# Editing a nanobody against a nucleotidyltransferase domain-containing protein

The target is a nucleotidyltransferase domain-containing protein from *Prosthecobacter* sp.

Target sequence: MVAKQDIEEYCQRIAREFRPERIILFGSHAYGTPDENSDVDLMVVMPRQPGSRQEQDIQIRRRVQADFPVDLLVRDPLEVAQRLRENDTFMQVVTQHGRVMYENRHA

Starting nanobody, numbered sequentially along the chain: QVQLQESGGGLVQPGGSLRLSCAASGSTSSIQVMGWYRQVPGKERELVATIINNGDTYFADSARGRFTISRGNAKNTVYLQMNNLKPEDTAVYYCWSLSKGRGWSVTWGQGTQVTVSS

Predicted structure:
Amino acid sequence: MVAKQDIEEYCQRIAREFRPERIILFGSHAYGTPDENSDVDLMVVMPRQPGSRQEQDIQIRRRVQADFPVDLLVRDPLEVAQRLRENDTFMQVVTQHGRVMYENRHA
Amino acid sequence: QVQLQESGGGLVQPGGSLRLSCAASGSTSSIQVMGWYRQVPGKERELVATIINNGDTYFADSARGRFTISRGNAKNTVYLQMNNLKPEDTAVYYCWSLSKGRGWSVTWGQGTQVTVSS
């Protein structure tokens, strides 16, 4: 079973390297029913980099390696906001029941 | 891989109560969230309530205080208890589930009609 501390440390390493707006833990590790085979589901909310051919989740995985199974979803903040305005079920659940692991508060 | 069947809708007087049921079948062990939406014809679907596997719940403002959501002992059935019903609650109520298989997917039931009318 993946320890909560290991998830927190992984999120902090992503935050240091990539400075996302938010990292949200969702799925079974947030919803309370993980097993030994459960992926750690993370949404990394950060702006899409124009002109890059390499997917941002691949960039994160290469620079910040995990010792446990991770499923990374990288989403642009504007797309998150639009999906919530459209009542997207998946995005509503992530924001309603997910756990914010990191938040970058720009002023 | 998940199938949902709603039941319990019907005609009820204002101030009355109904209990909706949603039975899940198929790959039910992959379900992580269940809940209810409702839709009045010609309008967008409105979230009503959600329940996640640890028992935590969420309610839309229109439902909070009047509706409760619960899960059956076998965890394959979700109930929406609707009390103090108003004509504005008239809608088709859809059960839905969020599952994790190879990816995340949403499944909807066929809907059950609730009509609140004198």
């Amino acid at each position: 079973m993946v320890a909560k501390q290991d998830i927190e440390e992984y999120c902090q390493r992503i935050a240091r390297e990539f400075r996302p707006e938010r990292i949200i833990l969702f799925g079974s590790h947030a919803y309370g029913t993980p097993d030994e085979n459960s992926d750690v589901d993370l949404m990394v909310v950060m702006p899409r980099q124009p002109g890059s051919r390499q997917e941002q989740d691949i960039q994160i995985r290469r620079r910040v390696q995990a010792d446990f199974p991770v499923d990374l979803l990288v989403r642009d903040p504007l797309e998150v906001a639009q999906r919530l305005r459209e009542n997207d079920t998946f995005m509503q659940v992530v924001t309603q029941h997910g756990r914010v692991m990191y938040e970058n508060r720009h002023a | 891989q998940v199938q949902l069947q709603e039941s319990g809708g019907g005609l009820v007087q204002p101030g009355g109560s109904l209990r909706l049921s949603c039975a899940a079948s198929g790959s039910t062990s992959s379900i992580q969230v269940m809940g209810w939406y409702r839709q009045v014809p010609g309008k967008e679907r409105e979230l009503v309530a959600t329940i996640i596997n640890n028992g935590d719940t969420y309610f839309a403002d229109s439902a909070r205080g009047r509706f409760t959501i619960s899960r059956g002992n076998a965890k394959n059935t979700v109930y929406l208890q609707m009390n103090n019903l108003k004509p504005e609650d008239t809608a088709v109520y859809y059960c839905w589930s969020l599952s994790k298989g190879r990816g995340w997917s949403v499944t909807w039931g066929q809907g059950t009609q609730v009509t609140v009318s004198s």

Every complex here is a computed model, and every binding outcome is a prediction rather than a measurement.

## Asn54Pro and Tyr58Thr

In the binder's CDR2, Asn54 rests against target Tyr31 and shares a backbone hydrogen bond with it, while Tyr58 touches target Gln96. What happens with proline at 54 and threonine at 58?

Result: Predicted affinity is about the same, so the starting design remains the template, the best design so far. Pro54 loses hold of Tyr31, but Thr58 hydrogen-bonds to Gln96 and touches target His97. New hydrogen bonds from binder Asn53 and Asp56 may also offset the loss.

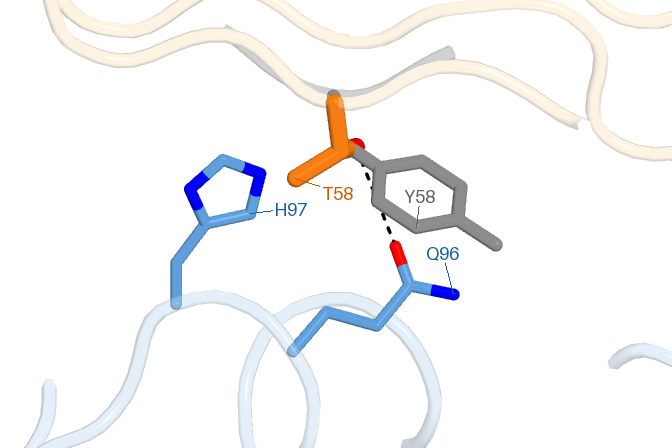
Tyr58Thr, with the old side chain in gray, the new one in orange, and target Gln96 and His97 in blue. Each close-up shows one of several predicted models, with close polar atoms joined by dashes; some don't hold up in repeat predictions, and the text doesn't count them.

## Thr50Ser and Tyr58Val

Binder Thr50, also in CDR2, hydrogen-bonds to target His97, and Tyr58 lies against target Gln96. How do the smaller serine and valine compare?

Result: Predicted affinity rises, and this candidate becomes the template. Ser50 keeps the hydrogen bond, while Val58 touches both Gln96 and His97. Compact side chains may fit better around the histidine, though neither edit is tested alone.

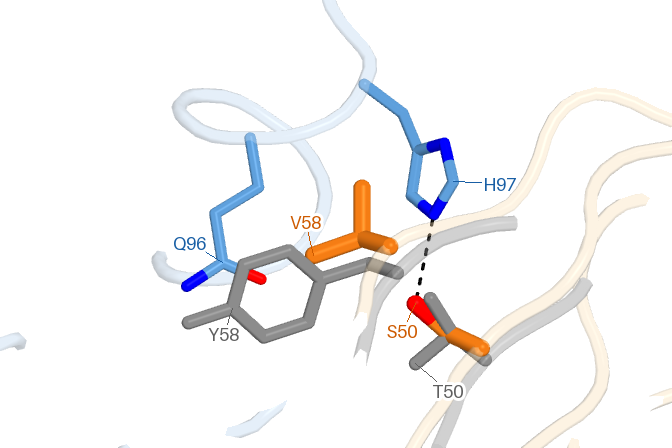
Tyr58Val and Thr50Ser beside target Gln96 and His97.

## Val58Ile and Leu98Tyr

Binder Val58 contacts target Gln96 and His97, and Leu98 in CDR3 sits against target Phe90 and Val93. What follows from enlarging them to isoleucine and tyrosine?

Result: The candidate is predicted to bind far more weakly. It cannot be placed reliably on the target, so its contacts are unknown. One possibility is that tyrosine is too bulky and polar for the hydrophobic patch.

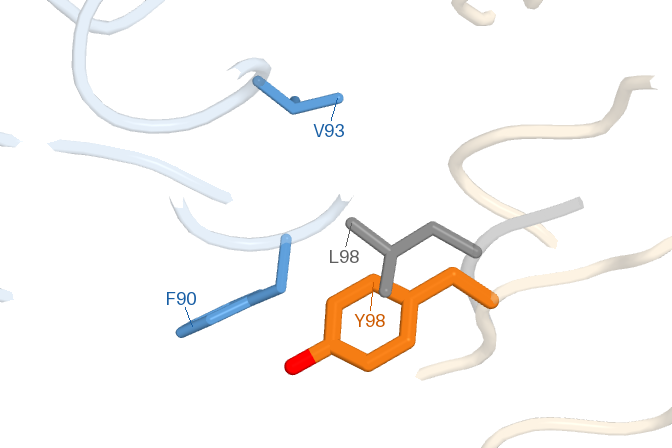
Leu98Tyr with target Phe90 and Val93.

## Gln32Leu and Asn53Phe

Gln32 in CDR1 touches target Gly27, Ser28 and Tyr31 and hydrogen-bonds to the Ser28 backbone. Binder Asn53 touches target Thr33. How do hydrophobic leucine and phenylalanine fare here?

Result: Predicted affinity falls. Both new residues touch the same neighbors, but leucine's side chain cannot form the hydrogen bond, which may account for part of the drop.

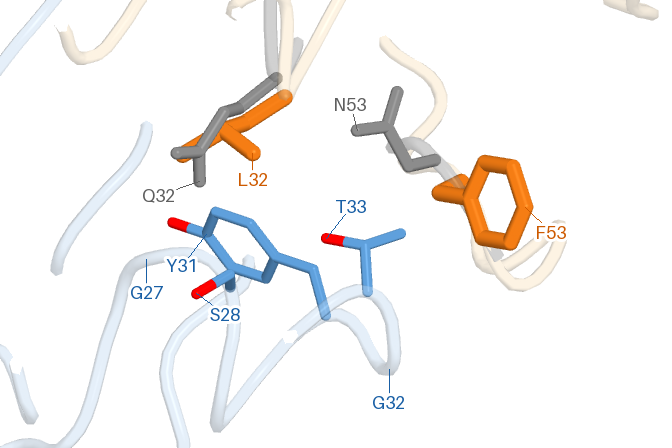
Gln32Leu and Asn53Phe near target Gly27, Ser28, Tyr31 and Thr33.

## Ile52Trp and Asp56Asn

In CDR2, Ile52 nestles against target Tyr31 and His97, while Asp56 only grazes His97. What do tryptophan at 52 and asparagine at 56 do?

Result: Predicted affinity is much lower. Trp52 keeps His97 but loses Tyr31, Asn56 makes no lasting contact, and binder Gln32 leaves target Gly27 and Ser28. Framework Glu44 now reaches target Asn87, suggesting that the large ring shifts the binder.

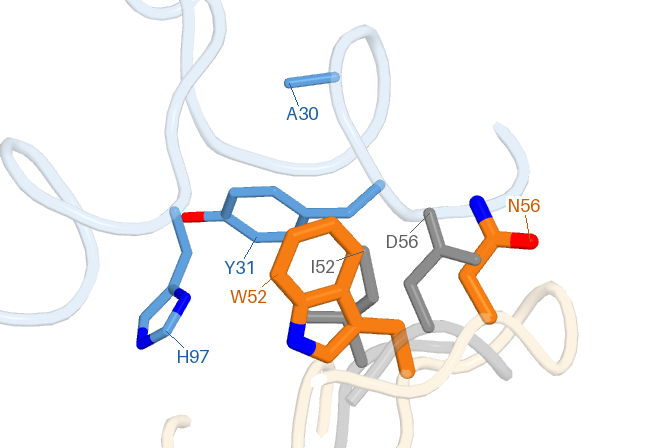
Ile52Trp and Asp56Asn with target Ala30, Tyr31 and His97.

## Ile52Glu

What if the only edit puts glutamate in place of binder Ile52, which contacts target Tyr31 and His97?

Result: Predicted affinity falls sharply, and no dependable binding arrangement emerges. A likely reason is the cost of burying a charged group beside two rings.

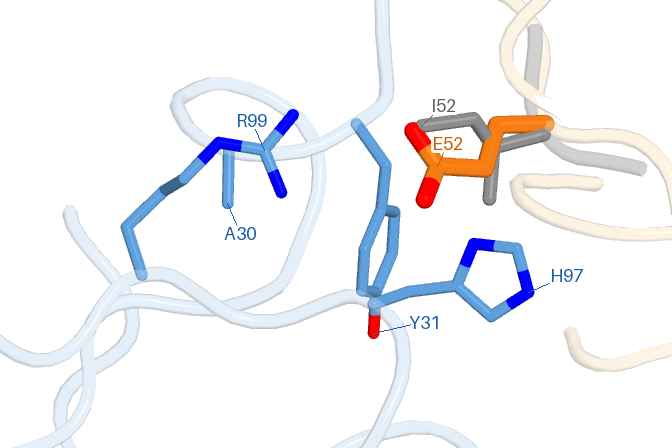
Ile52Glu near target Ala30, Tyr31, His97 and Arg99.

## Ser50Ala and Ile52Arg

Binder Ser50 hydrogen-bonds to target His97, and Ile52 touches that histidine and target Tyr31. How does the candidate fare with alanine at 50 and arginine at 52?

Result: It is predicted to bind much more weakly, and its position on the target is uncertain. Position 52 may suit a long, positive side chain no better than a negative one, although the missing serine hydroxyl could also matter.

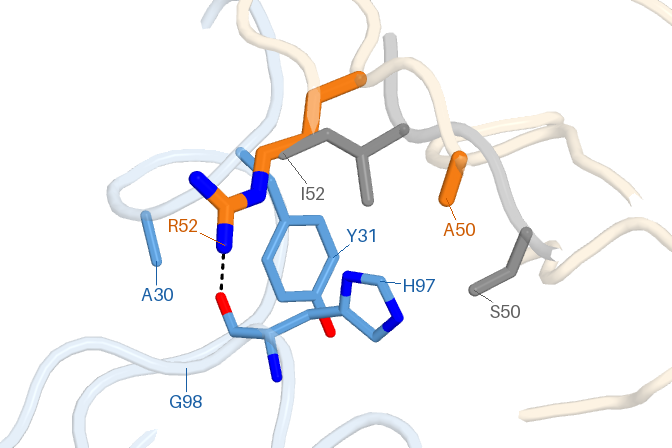
Ile52Arg and Ser50Ala near target Ala30, Tyr31, His97 and Gly98.

## Ser50Ala and Ile52Leu

Alanine again replaces binder Ser50, the hydrogen-bond partner of target His97. What if Ile52, against target Tyr31 and His97, now becomes its isomer leucine?

Result: Predicted affinity is far lower than the template's. Leu52 touches both rings, but Ala50 has no stable contact, and binder Gln32 loses target Gly27 and Ser28. The lost hydroxyl, the altered branching or both could be responsible.

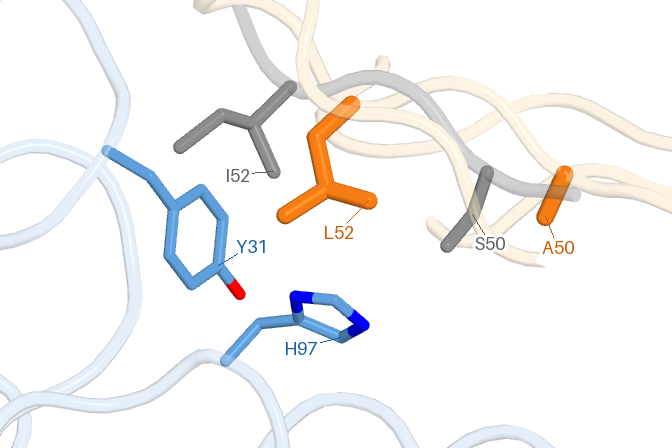
Ile52Leu and Ser50Ala beside target Tyr31 and His97.

## Asn54Leu and Leu98Ala

Binder Asn54 meets target Tyr31 through packing and a backbone hydrogen bond, and Leu98 covers target Phe90 and Val93. What comes of leucine at 54 and alanine at 98?

Result: Predicted affinity falls steeply. Leu54 keeps both interactions and adds target Gly32, whereas Ala98 no longer reaches the hydrophobic patch. Several contacts shift elsewhere, but the uncovered patch seems the likeliest cause.

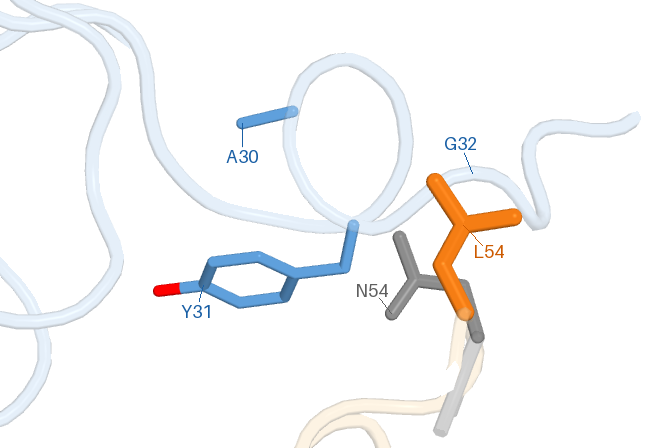
Asn54Leu with target Ala30, Tyr31 and Gly32.

## Val33Phe

Val33 in CDR1 lies against target Tyr31 and Val93. How does phenylalanine compare?

Result: This candidate is predicted to bind far more weakly. Phe33 keeps both contacts and adds target His97, yet neighboring binder Gln32 loses target Gly27 and Ser28. The ring probably pushes CDR1 out of position.

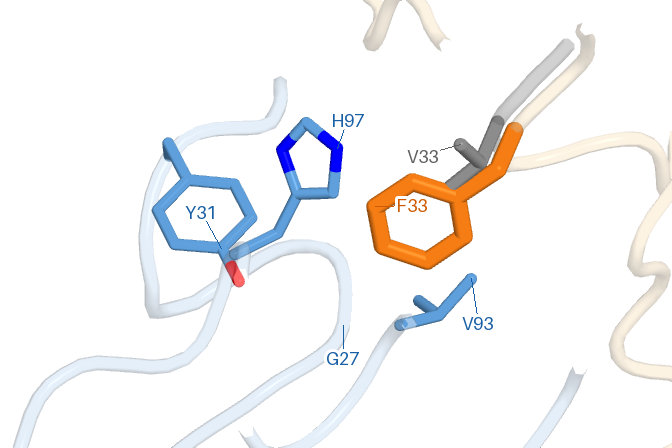
Val33Phe among target Gly27, Tyr31, Val93 and His97.

## Ile51Leu and Thr57Asp

Ile51 and Thr57 in CDR2 each make only marginal contact with target His97. What happens when they become leucine and aspartate?

Result: Predicted affinity is lower. Both positions stay peripheral, and binder Gln32 loses its contact with target Gly27. The contacts offer no clear explanation.

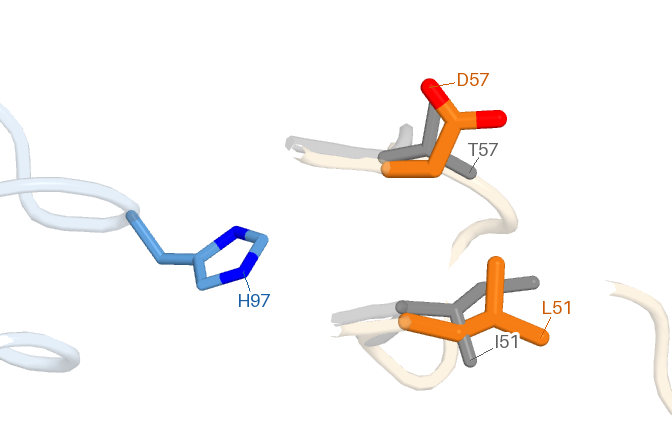
Thr57Asp and Ile51Leu near target His97.

## Asn54Gly

Binder Asn54 leans on target Tyr31, and their backbones share a hydrogen bond. What is the effect of removing its side chain?

Result: The candidate is predicted to bind more tightly, and Gly54 joins the template. The backbone hydrogen bond survives without the packing. Glycine allows backbone angles that strain other residues, so it may let the loop settle more comfortably.

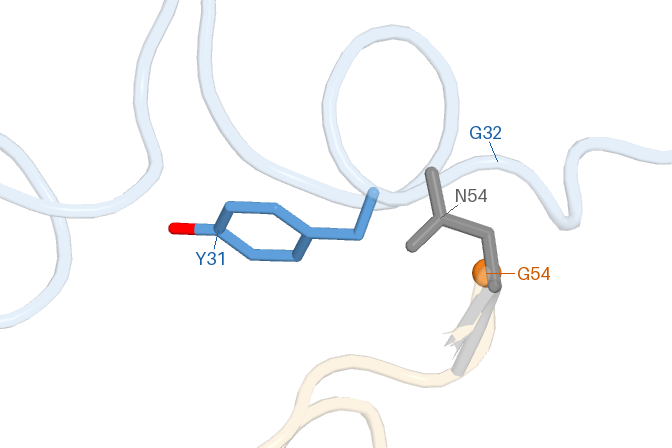
Asn54Gly beside target Tyr31 and Gly32.

## Ile52Pro and Leu98Asp

Binder Ile52 contacts target Tyr31 and His97, and Leu98 contacts target Phe90 and Val93. How do proline at 52 and aspartate at 98 fare?

Result: Predicted affinity is much lower, with no trustworthy model of the complex. Proline may distort CDR2, and aspartate would bring a charge to a hydrophobic surface.

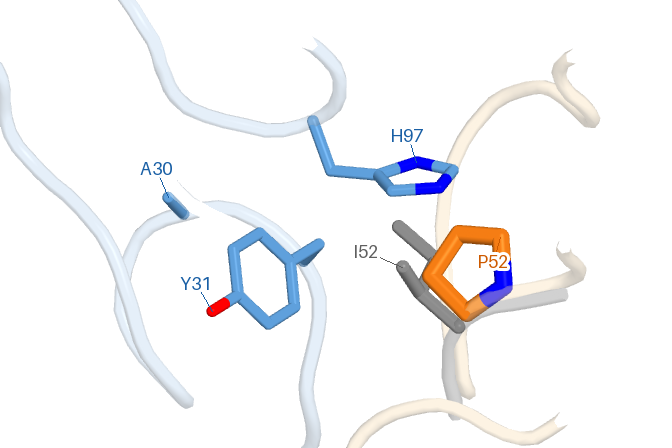
Ile52Pro with target Ala30, Tyr31 and His97.

## Ile52Thr and Asn53Asp

In the template, Ile52 sits against target Tyr31 and His97, while Asn53 touches and hydrogen-bonds to target Thr33. What do threonine at 52 and aspartate at 53 bring?

Result: Predicted affinity is higher, and both edits enter the template. Thr52 keeps both ring contacts and adds a hydrogen bond to the Tyr31 backbone, while Asp53 retains the bond to Thr33. Binder Gln32 trades its bond to target Ser28 for one to Tyr31, Asp56 gains one to His97, and framework Tyr37 loses one to target Thr89. Threonine, branched at the beta carbon like isoleucine, plausibly preserves the fit while adding a hydroxyl, but the two edits cannot be credited separately.

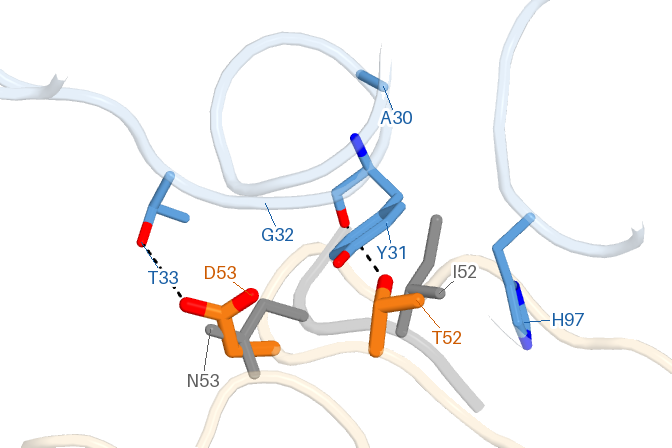
Ile52Thr and Asn53Asp near target Tyr31, Gly32, Thr33 and His97.

## Ser50Met and Ile51Tyr

Binder Ser50 touches and hydrogen-bonds to target His97, which Ile51 merely brushes. What changes with methionine at 50 and tyrosine at 51?

Result: Predicted affinity falls a long way. Met50 touches target Val93 and His97 without the hydrogen bond, and Tyr51 finds no consistent partner. Binder Gln32 loses target Tyr31 and binder Val33 loses Val93, suggesting that the added bulk displaces CDR1.

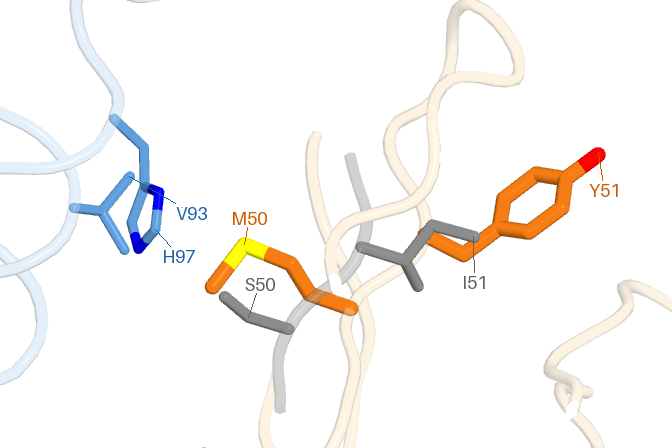
Ser50Met and Ile51Tyr with target Val93 and His97.

## Trp104Phe

Trp104 in CDR3 spans target Phe26, Gly27, Asp41 and Phe90. How does the smaller aromatic phenylalanine compare?

Result: The candidate is predicted to bind more weakly. Phe104 loses Gly27 and keeps the rest, so tryptophan's broader ring system probably fills this site better.

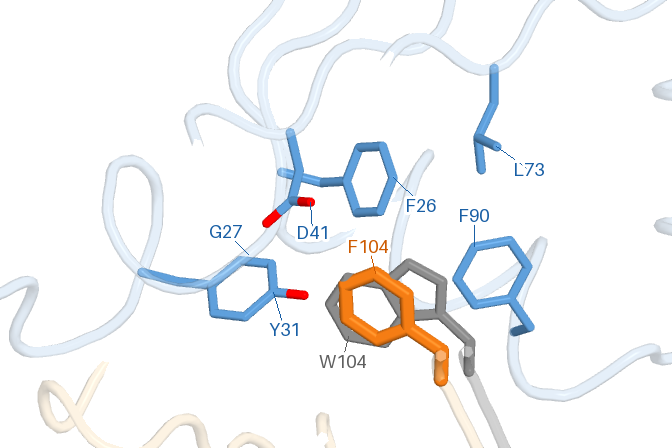
Trp104Phe among target Phe26, Gly27, Asp41 and Phe90.

## Asp53Ser and Lys100Phe

Binder Asp53 hydrogen-bonds to target Thr33, and Lys100 in CDR3 forms salt bridges with target Asp39, Asp41 and Asp71. What follows from serine at 53 and phenylalanine at 100?

Result: Predicted affinity is far lower. Ser53 only skims target Tyr31 and Gly32, and Phe100 hardly reaches Asp71. Leaving the acidic cluster without a positive partner is probably the larger cost, though the Thr33 bond also disappears.

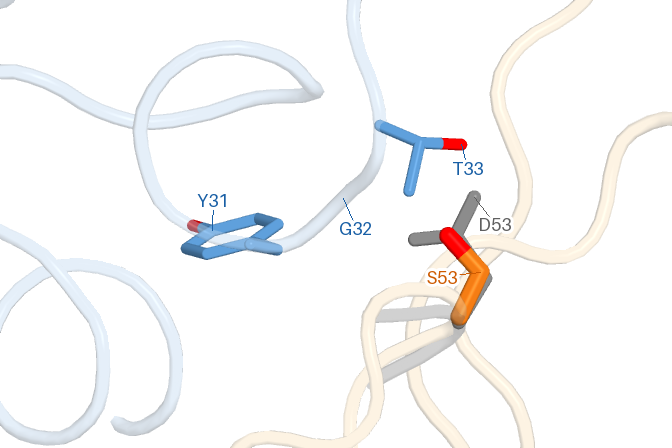
Asp53Ser beside target Tyr31, Gly32 and Thr33.

## Ser50Leu and Val106Ile

Binder Ser50 hydrogen-bonds to target His97, and Val106 in CDR3 rests on target Thr89. What happens with leucine at 50 and isoleucine at 106?

Result: Predicted affinity falls greatly. Leu50 makes only glancing contact with target Val93 and His97, and Ile106 moves to target Phe90. CDR1 loses the same contacts as with Met50, which points toward crowding at position 50.

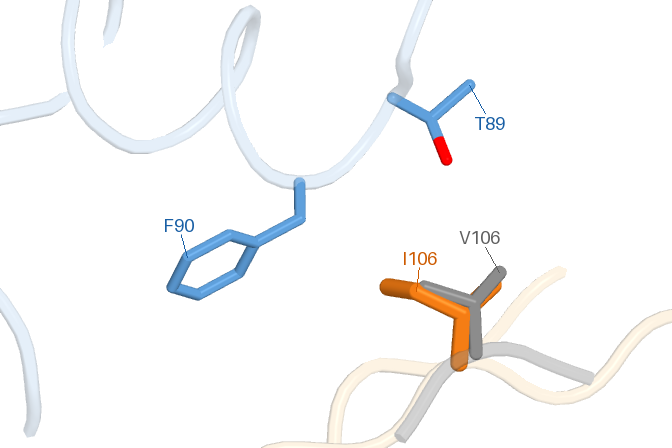
Val106Ile with target Thr89 and Phe90.

## Gln32Pro and Lys100Gly

Binder Gln32 touches target Gly27 and Tyr31, hydrogen-bonding to the latter, while Lys100 pairs with target Asp39, Asp41 and Asp71. How do proline at 32 and glycine at 100 fare?

Result: The candidate is predicted to bind much more weakly. Pro32 scarcely meets Tyr31, the salt bridges vanish, and binder Asp53 loses its bond to target Thr33. This again suggests that the lysine's charge matters, although proline may contribute.

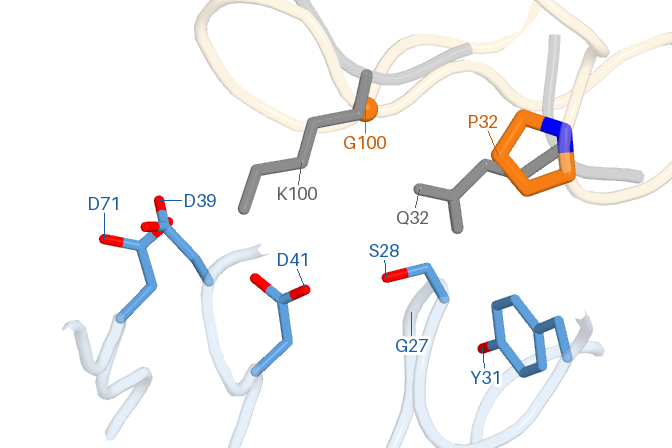
Gln32Pro and Lys100Gly with target Gly27, Tyr31, Asp39, Asp41 and Asp71.

## The final design: Thr50Ser, Ile52Thr, Asn53Asp, Asn54Gly and Tyr58Val

The best design overall carries five edits, all in CDR2. Its predicted affinity is far higher than the starting nanobody's, and its interface is modeled with confidence.

Final sequence: QVQLQESGGGLVQPGGSLRLSCAASGSTSSIQVMGWYRQVPGKERELVASITDGGDTVFADSARGRFTISRGNAKNTVYLQMNNLKPEDTAVYYCWSLSKGRGWSVTWGQGTQVTVSS

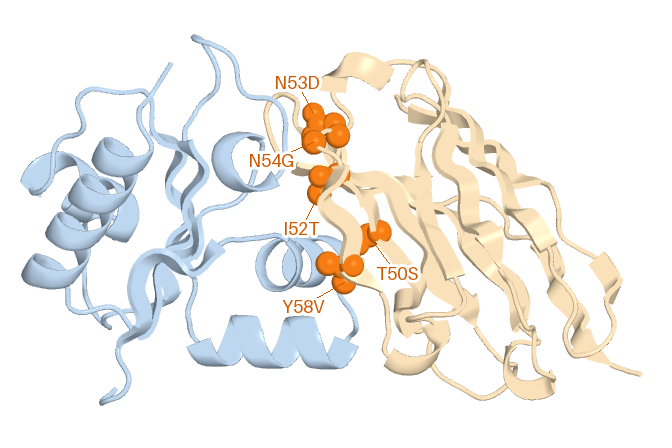
The whole final complex, with the target in pale blue, the binder in pale orange and the side chains that differ from the start as orange spheres.

## What this target wants from a binder

Around target Tyr31, Thr33 and His97, the predictions favor a compact CDR2 rich in hydrogen bonds. That means a small hydroxyl-bearing residue at 50, a beta-branched one at 52, a hydrogen-bonding side chain at 53, glycine at 54 and valine at 58. Most of these preferences are inferred from paired edits.

In CDR3, they favor Leu98 on target Phe90 and Val93, a positive Lys100 at the target's aspartate cluster, and the broad ring of Trp104. In CDR1, they favor polar Gln32 and small, hydrophobic Val33 beside target Tyr31. Binder Tyr37, Trp96 and Val106 contact target Thr89, but none is tested alone.

The edits to avoid are those that accompany lower predicted affinity: bulk at 33 or 50, a long, bulky or proline residue at 52, a tiny or polar residue at 98, loss of the charge at 100 and a smaller ring at 104.